Nanobody variants against a Riemerella columbipharyngis sorting domain protein

The starting design was a 112-residue nanobody, modelled against the strands and one loop of the Por secretion system C-terminal sorting domain-containing protein from Riemerella columbipharyngis. All structures and binding changes described here are computational predictions, not observations.

Target sequence: MGQHIPSKSAVLLNNDPPVLMAYPNPAKDIIMLKANDPSIKIKNISFYSIIGVKAMELTVNQTYVEARLDRLQPGKYLVRYTLSDNTQSVKQIIKQ

Starting design: EVQLVESGGGLVQAGGSLRLSCVASGITISGLAMAWYRQPPGNERDWVATIVESSTYYADSVKGRFTVSRDNAKNTLYLQMNSLEPEDTATYYCWDFNNEIWGQGTLVTVSS

Predicted complex (target, then binder):
Amino acid sequence: MGQHIPSKSAVLLNNDPPVLMAYPNPAKDIIMLKANDPSIKIKNISFYSIIGVKAMELTVNQTYVEARLDRLQPGKYLVRYTLSDNTQSVKQIIKQ
Amino acid sequence: EVQLVESGGGLVQAGGSLRLSCVASGITISGLAMAWYRQPPGNERDWVATIVESSTYYADSVKGRFTVSRDNAKNTLYLQMNSLEPEDTATYYCWDFNNEIWGQGTLVTVSS
């Protein structure tokens, strides 16, 4: 039995751009990545350190991505993502 | 078309101050992850500062002397540089993590 995604039947229609959900945050060895719209796939994810080093990049075509962080140093990362509707944005995460 | 244009560089004596600007067009910078880098003559680009949402981060060499900020109404990223030293001489570039683009740079020369 998993946590319920916020797509419950009473949810109002929303025209806002899709957002990447990244959990848990903080993350230890694994972080789960998923758009908040089930019809939207993830195309690219890049993890940048605060100083701009690209520490990891995933090129995919999936609605759900499990990313392993065990090779990353603990710290804050900027997760740049591209979604199938061409949304390009950044989310801040913490690796423990 | 997305562009970043830096300005405000020039010649300044050690101990002086400058404020650099990075004007964005084709995008709205509010909330974006952006950074300043500098390239000293004959060297590679070094990280200077990052701003993401309301958080700011600085290289140790500039901490306490430089401040990154933005003015959303002017769509402009700033770098306030105080207590400048000759080692701060470099071409300064802004970077946009969201669009993965660089500005063209503005030269800062600090004389003793």

Numbering runs sequentially along each chain rather than following an antibody scheme, and residues belong to the binder unless assigned to the target. Framework W47 lay against target loop residues I50 and I51, while Y37 and T50 hydrogen-bonded to that loop's backbone. A33 in CDR1 touched target V90, and V52 and Y57 in CDR2 together covered target I50, K76, L78 and Q92. In CDR3, F97, N98 and E100 all engaged target R80.

The first variant combined S30G, at a CDR1 position without steady target contact, with F97W. F97 had rested on target Y48, G52 and L78 and formed a backbone hydrogen bond to target R80. Predicted affinity increased, and this became the best design so far. W97 kept those contacts and G30 made none. Elsewhere, E53 and S55 gained hydrogen bonds to target Q92, and Y57 packed against it, although bonds from Y57 to target K76 and E100 to target Y48 disappeared. The binder may have settled closer to target Q92, but neither replacement can be credited alone.

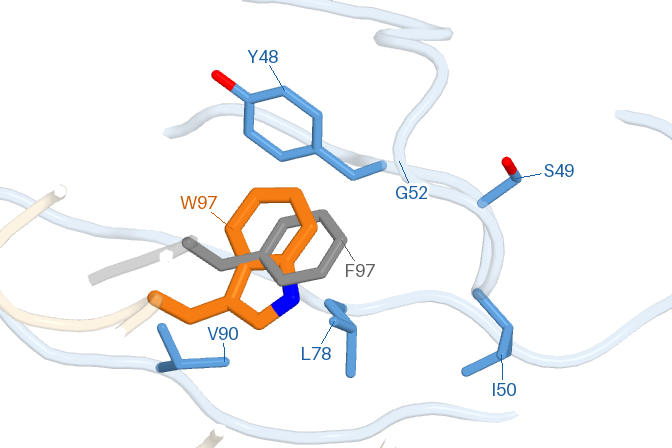
F97W near target Y48, G52 and L78, with the old side chain gray, the new one orange and target residues blue. The close-ups each come from a single predicted structure, whose polar contacts are dashed; only those that persist from model to model count as bonds in the text.

V52A shortened a CDR2 side chain that sat against target L78 and Q92. Predicted affinity fell sharply. No reliable binding pose emerged, suggesting that valine's two extra methyl groups filled important space over the target leucine.

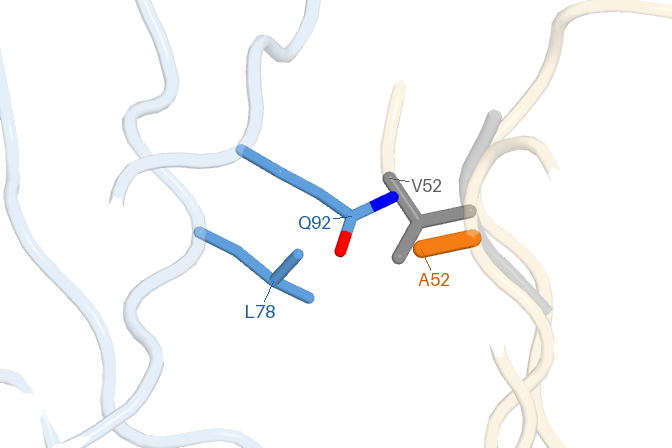
V52A beside target L78 and Q92.

N98F replaced an asparagine that hydrogen-bonded to target S89, touched target S89 and V90, and bonded through its backbone to target R80. This variant was expected to be a far weaker binder, and it could not be placed confidently. The ring lacks asparagine's hydrogen-bonding groups and may also have been too large.

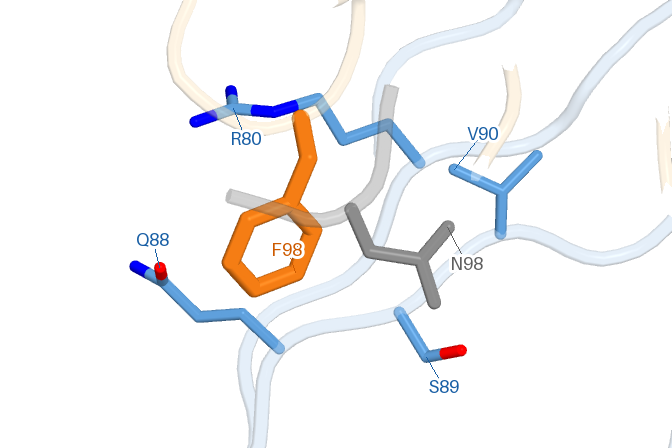
N98F with target R80, Q88, S89 and V90.

S55F exchanged a serine hydrogen-bonded to target Q92 for an aromatic residue. It was predicted to diminish binding. F55 lay against target Q92, but E53 and Y57 each lost a contact there, and T50 lost its bond to target I50. The bulk probably unsettled the surrounding CDR2 residues.

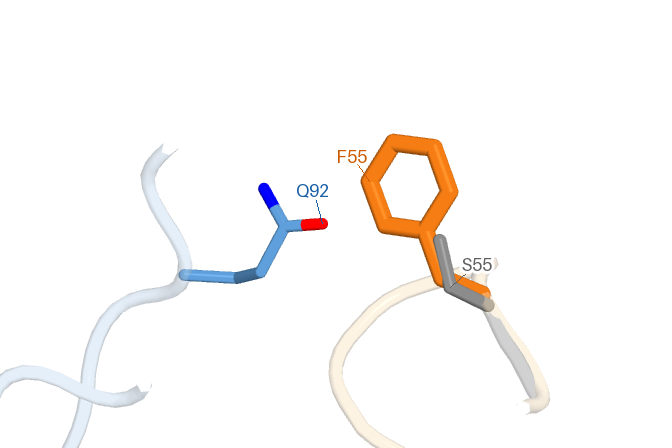
S55F next to target Q92.

N98R put a long, positive side chain in place of the asparagine touching target S89 and V90. Predicted affinity decreased greatly. R98 retained only the backbone bond to target R80, and although T50 gained packing on target I50, three CDR2 residues lost contacts with target Q92. Arginine may have been too long, or repelled by target R80.

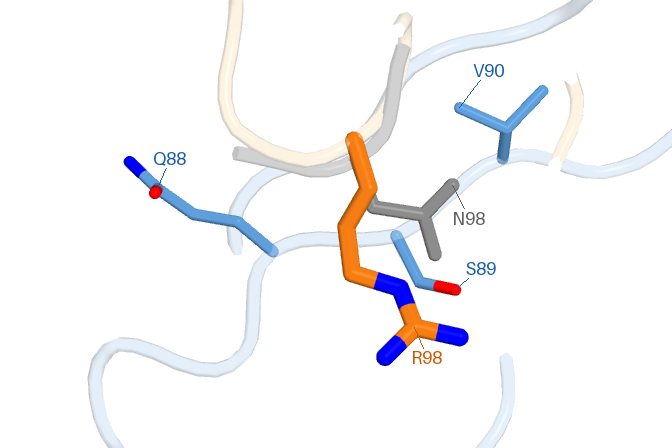
N98R near target Q88, S89 and V90.

Y57W enlarged the ring that spanned target I50, K76 and Q92 and hydrogen-bonded to the last of these. The replacement was predicted to diminish binding severely, leaving no dependable pose. Tryptophan's different outline and missing hydroxyl may have spoiled a close fit.

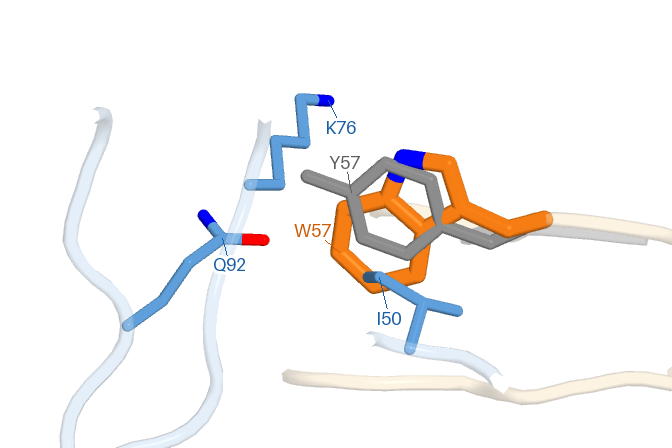
Y57W among target I50, K76 and Q92.

N98V substituted a compact hydrophobic residue for the asparagine bonded to target S89. The variant was expected to be a weaker binder. V98 kept the backbone bond and touched target Q88, S89 and V90, but could not hydrogen-bond to the serine. Y57 regained its bond to target K76, while E53 lost its bond to target Q92. Valine cost less than phenylalanine or arginine, which suggests that both size and polarity mattered here.

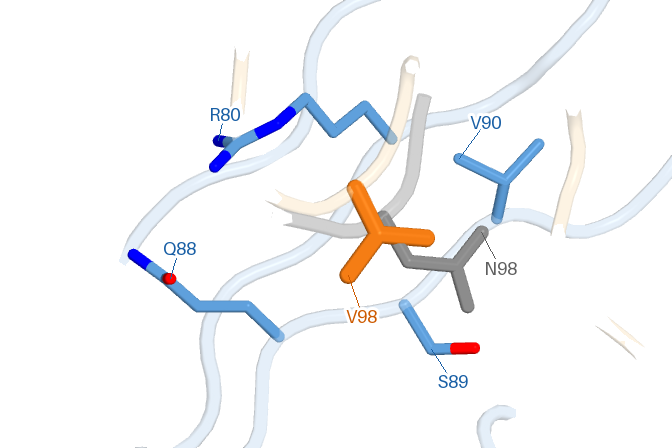
N98V alongside target R80, Q88, S89 and V90.

E53M and E100W together removed two acidic residues, one bonded to the backbone of target Q92 and the other forming a salt bridge with target R80. Predicted affinity decreased. M53 made no steady contact, whereas W100 rested on target Y48 and R80. Contacts from S55 and Y57 to target Q92, and from N98 to target S89, were also lost. The new packing apparently did not compensate, though the replacements' effects could not be separated.

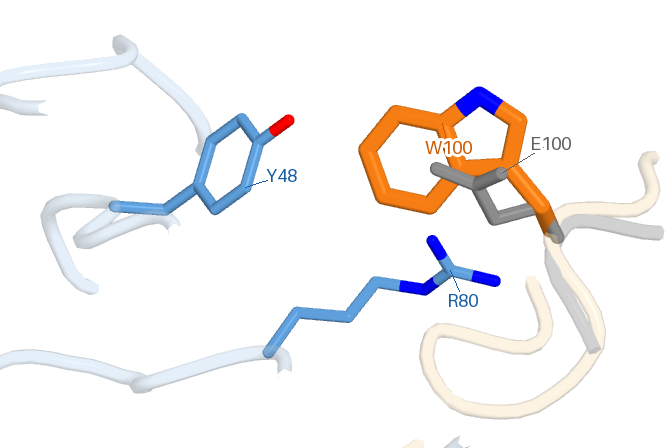
E100W beside target Y48 and R80.

E53S and Y57A trimmed two residues that hydrogen-bonded to target Q92, the tyrosine also covering target I50 and K76. A much weaker binder was expected. The pose became uncertain, plausibly because alanine left the ring's space empty, although E53S may have contributed.

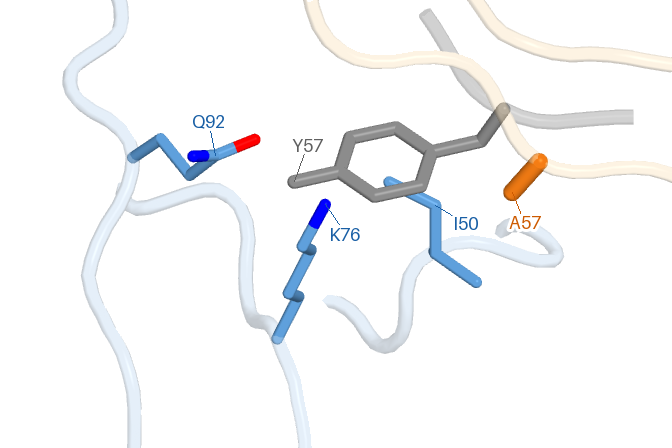
Y57A with target I50, K76 and Q92.

T50F and Y57V changed two neighbors of target I50: the threonine bonded to its backbone and the tyrosine resting on it. Predicted affinity dropped steeply, and no trustworthy pose was found. A new ring at position 50 apparently could not stand in for the one removed from 57, and may itself have crowded the loop.

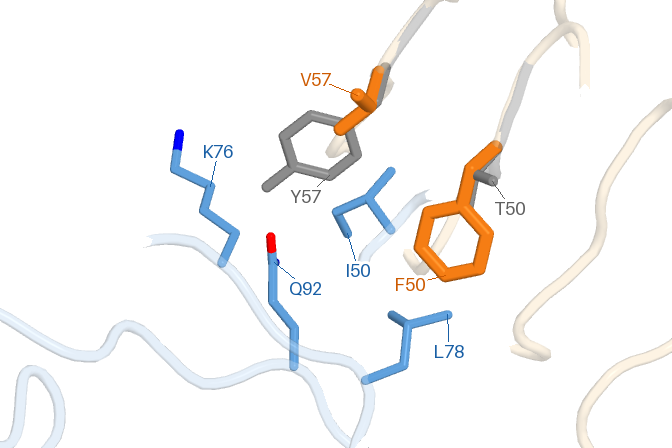
Y57V and T50F, overlaid on the earlier design's pose, near target I50, K76, L78 and Q92.

A33M lengthened the alanine touching target V90, while W97Q removed the ring on target Y48, G52 and L78. The pair was predicted to diminish binding greatly. With no reliable placement to inspect, crowding at 33 and lost hydrophobic cover at 97 were both plausible causes.

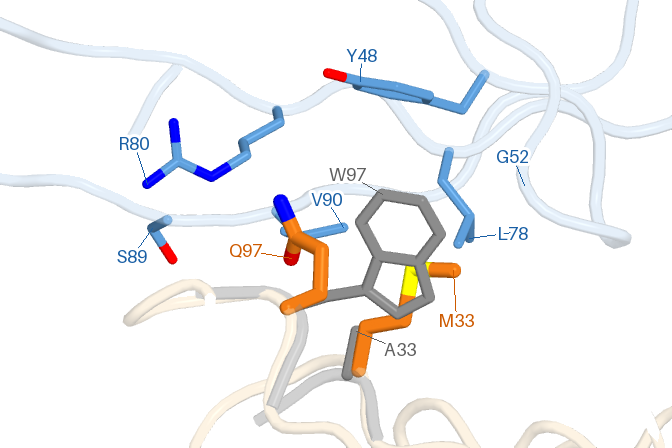
W97Q and A33M, overlaid on the earlier design's pose, near target Y48, G52, L78 and V90.

Y57F and N98D removed the hydroxyl from the tyrosine bonded to target Q92 and added charge where asparagine bonded to target S89. This variant was expected to bind far more weakly, and its pose was unresolved. Both replacements nearly preserve shape, so hydrogen bonding or charge probably mattered at one site or both.

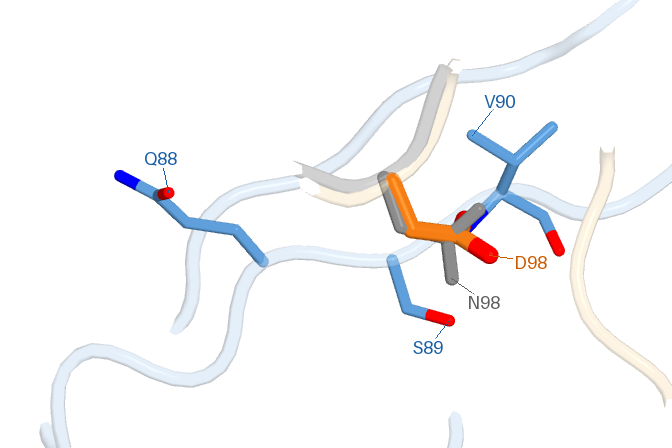
N98D, overlaid on the earlier design's pose, beside target Q88, S89 and V90.

L32N replaced a CDR1 leucine that had no steady target contact. It was predicted to boost binding and was carried forward. N32 made no steady contact either, so the interface did not explain the gain.

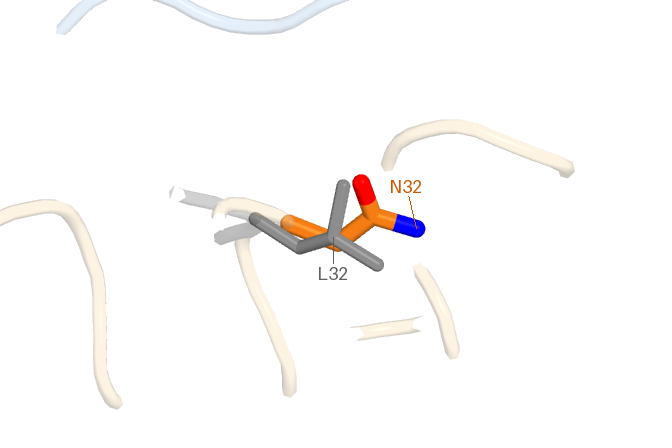
L32N, with no target residue close enough to be drawn.

T56I changed a CDR2 threonine that likewise made no steady contact. Predicted affinity increased, making this the best design so far. I56 stayed clear of the target, and N98 lost its packing on target V90. The contacts did not account for the gain, though isoleucine might have steadied the segment between S55 and Y57.

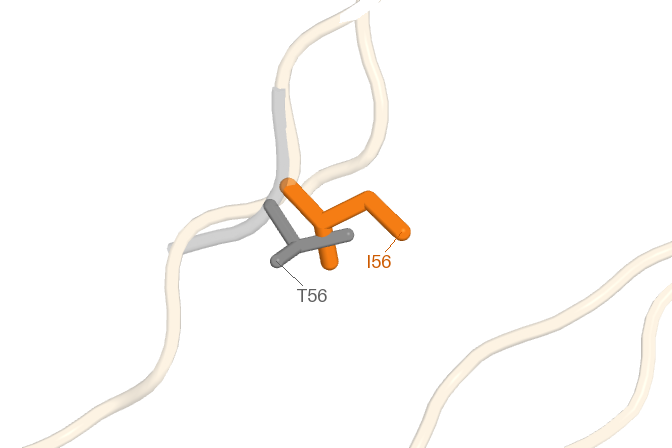
T56I, with no target residue near enough to be shown.

A33Y introduced a large ring where alanine touched target V90. Predicted affinity decreased sharply. Y33 reached target L78, V90, K91 and Q92, even bonding to the glutamine's backbone, but V52 lost target L78, and S55 and Y57 lost contacts with target Q92. The tyrosine seemingly gained its contacts by displacing better ones.

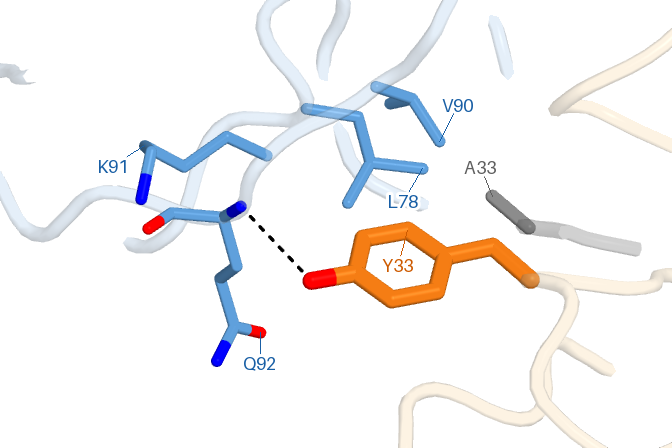
A33Y among target L78, V90, K91 and Q92.

G30S and W97F restored the starting residues at the noncontacting glycine and at the ring on target Y48, G52 and L78. Predicted affinity was essentially unchanged, and the reversions were not kept. F97 made the same contacts as W97. S55 lost its bond to target Q92, while N98 regained target V90 and E100 bonded again to target Y48. The first variant's benefit was thus no longer evident alongside N32 and I56.

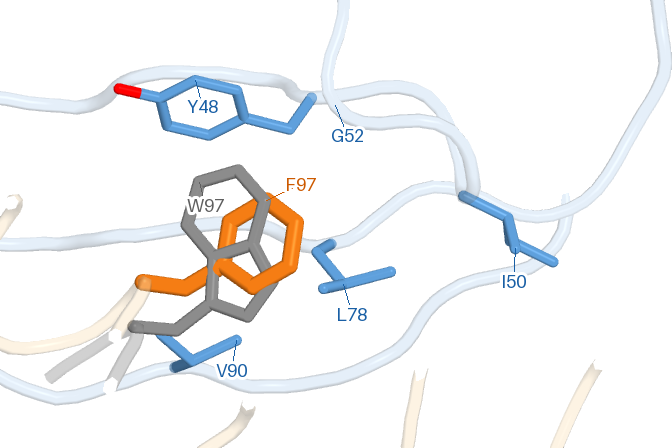
W97F near target Y48, G52 and L78.

Y57I and N99T replaced the tyrosine spanning target I50, K76 and Q92 and an asparagine that only grazed target R80. A far weaker binder was expected. I57 reached only target I50, and T99 made no steady contact. E53 gained a salt bridge to target K91, but T50 lost its bond to target I50 and N98 its packing on target S89. The missing tyrosine was the likelier cause, though it was not isolated.

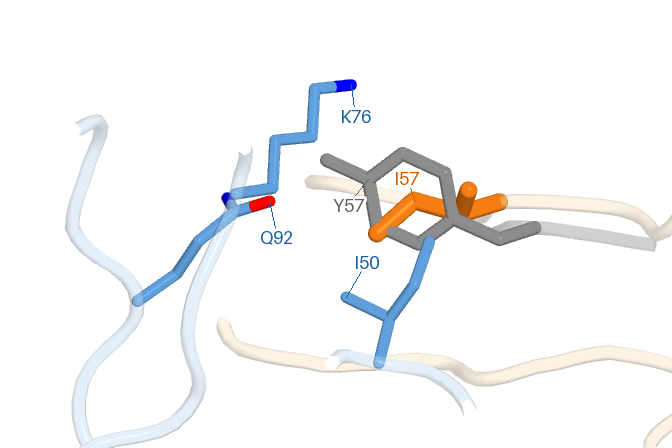
Y57I with target I50, K76 and Q92.

E100M removed the charge from the glutamate that lay along target R80 and formed a salt bridge with it. Binding was predicted to stay about the same, so E100 was retained. M100 still packed against the arginine, suggesting that the salt bridge added little, perhaps because water competes for exposed charges.

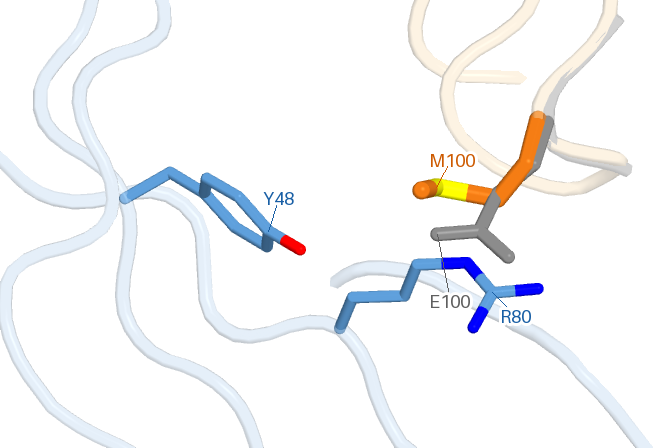
E100M next to target Y48 and R80.

W97Y tried another aromatic residue against target Y48, G52 and L78. Predicted affinity hardly moved, and W97 stayed. Y97 lost target G52 but kept the other two and the backbone bond to target R80, so the exact ring seemed unimportant.

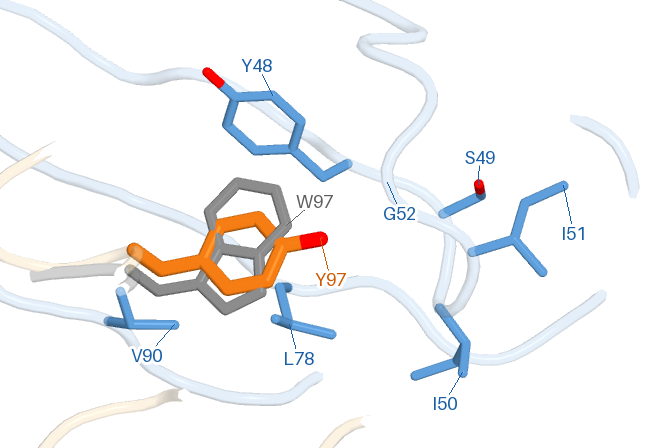
W97Y near target Y48, G52 and L78.

The best design overall carried S30G, L32N, T56I and F97W. It had a confidently modelled interface and was expected to be a far stronger binder than the starting design.

Final design: EVQLVESGGGLVQAGGSLRLSCVASGITIGGNAMAWYRQPPGNERDWVATIVESSIYYADSVKGRFTVSRDNAKNTLYLQMNSLEPEDTATYYCWDWNNEIWGQGTLVTVSS

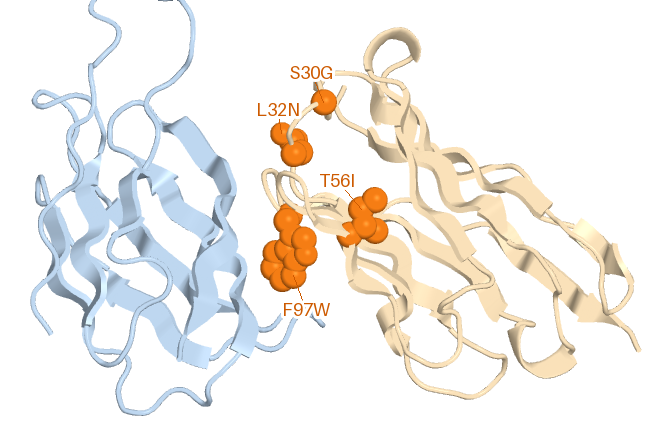
The whole final complex, with the target pale blue, the binder pale orange and side chains that differ from the start as orange spheres.

For this target, the predictions favor an aromatic residue at 97 over target Y48 and L78, valine at 52 against target L78, tyrosine at 57 across target I50, K76 and Q92, and a compact, neutral asparagine at 98 bonding to target S89. Y37, W47 and T50 held the target loop in the final model, though none was tested alone. Position 100 accepted glutamate or methionine along target R80, and N32 and I56 were favored without steady contact. The predictions argue against bulky residues at 33, 55 and 98, shrinking V52, and replacing Y57, since every variant lacking that tyrosine fared much worse.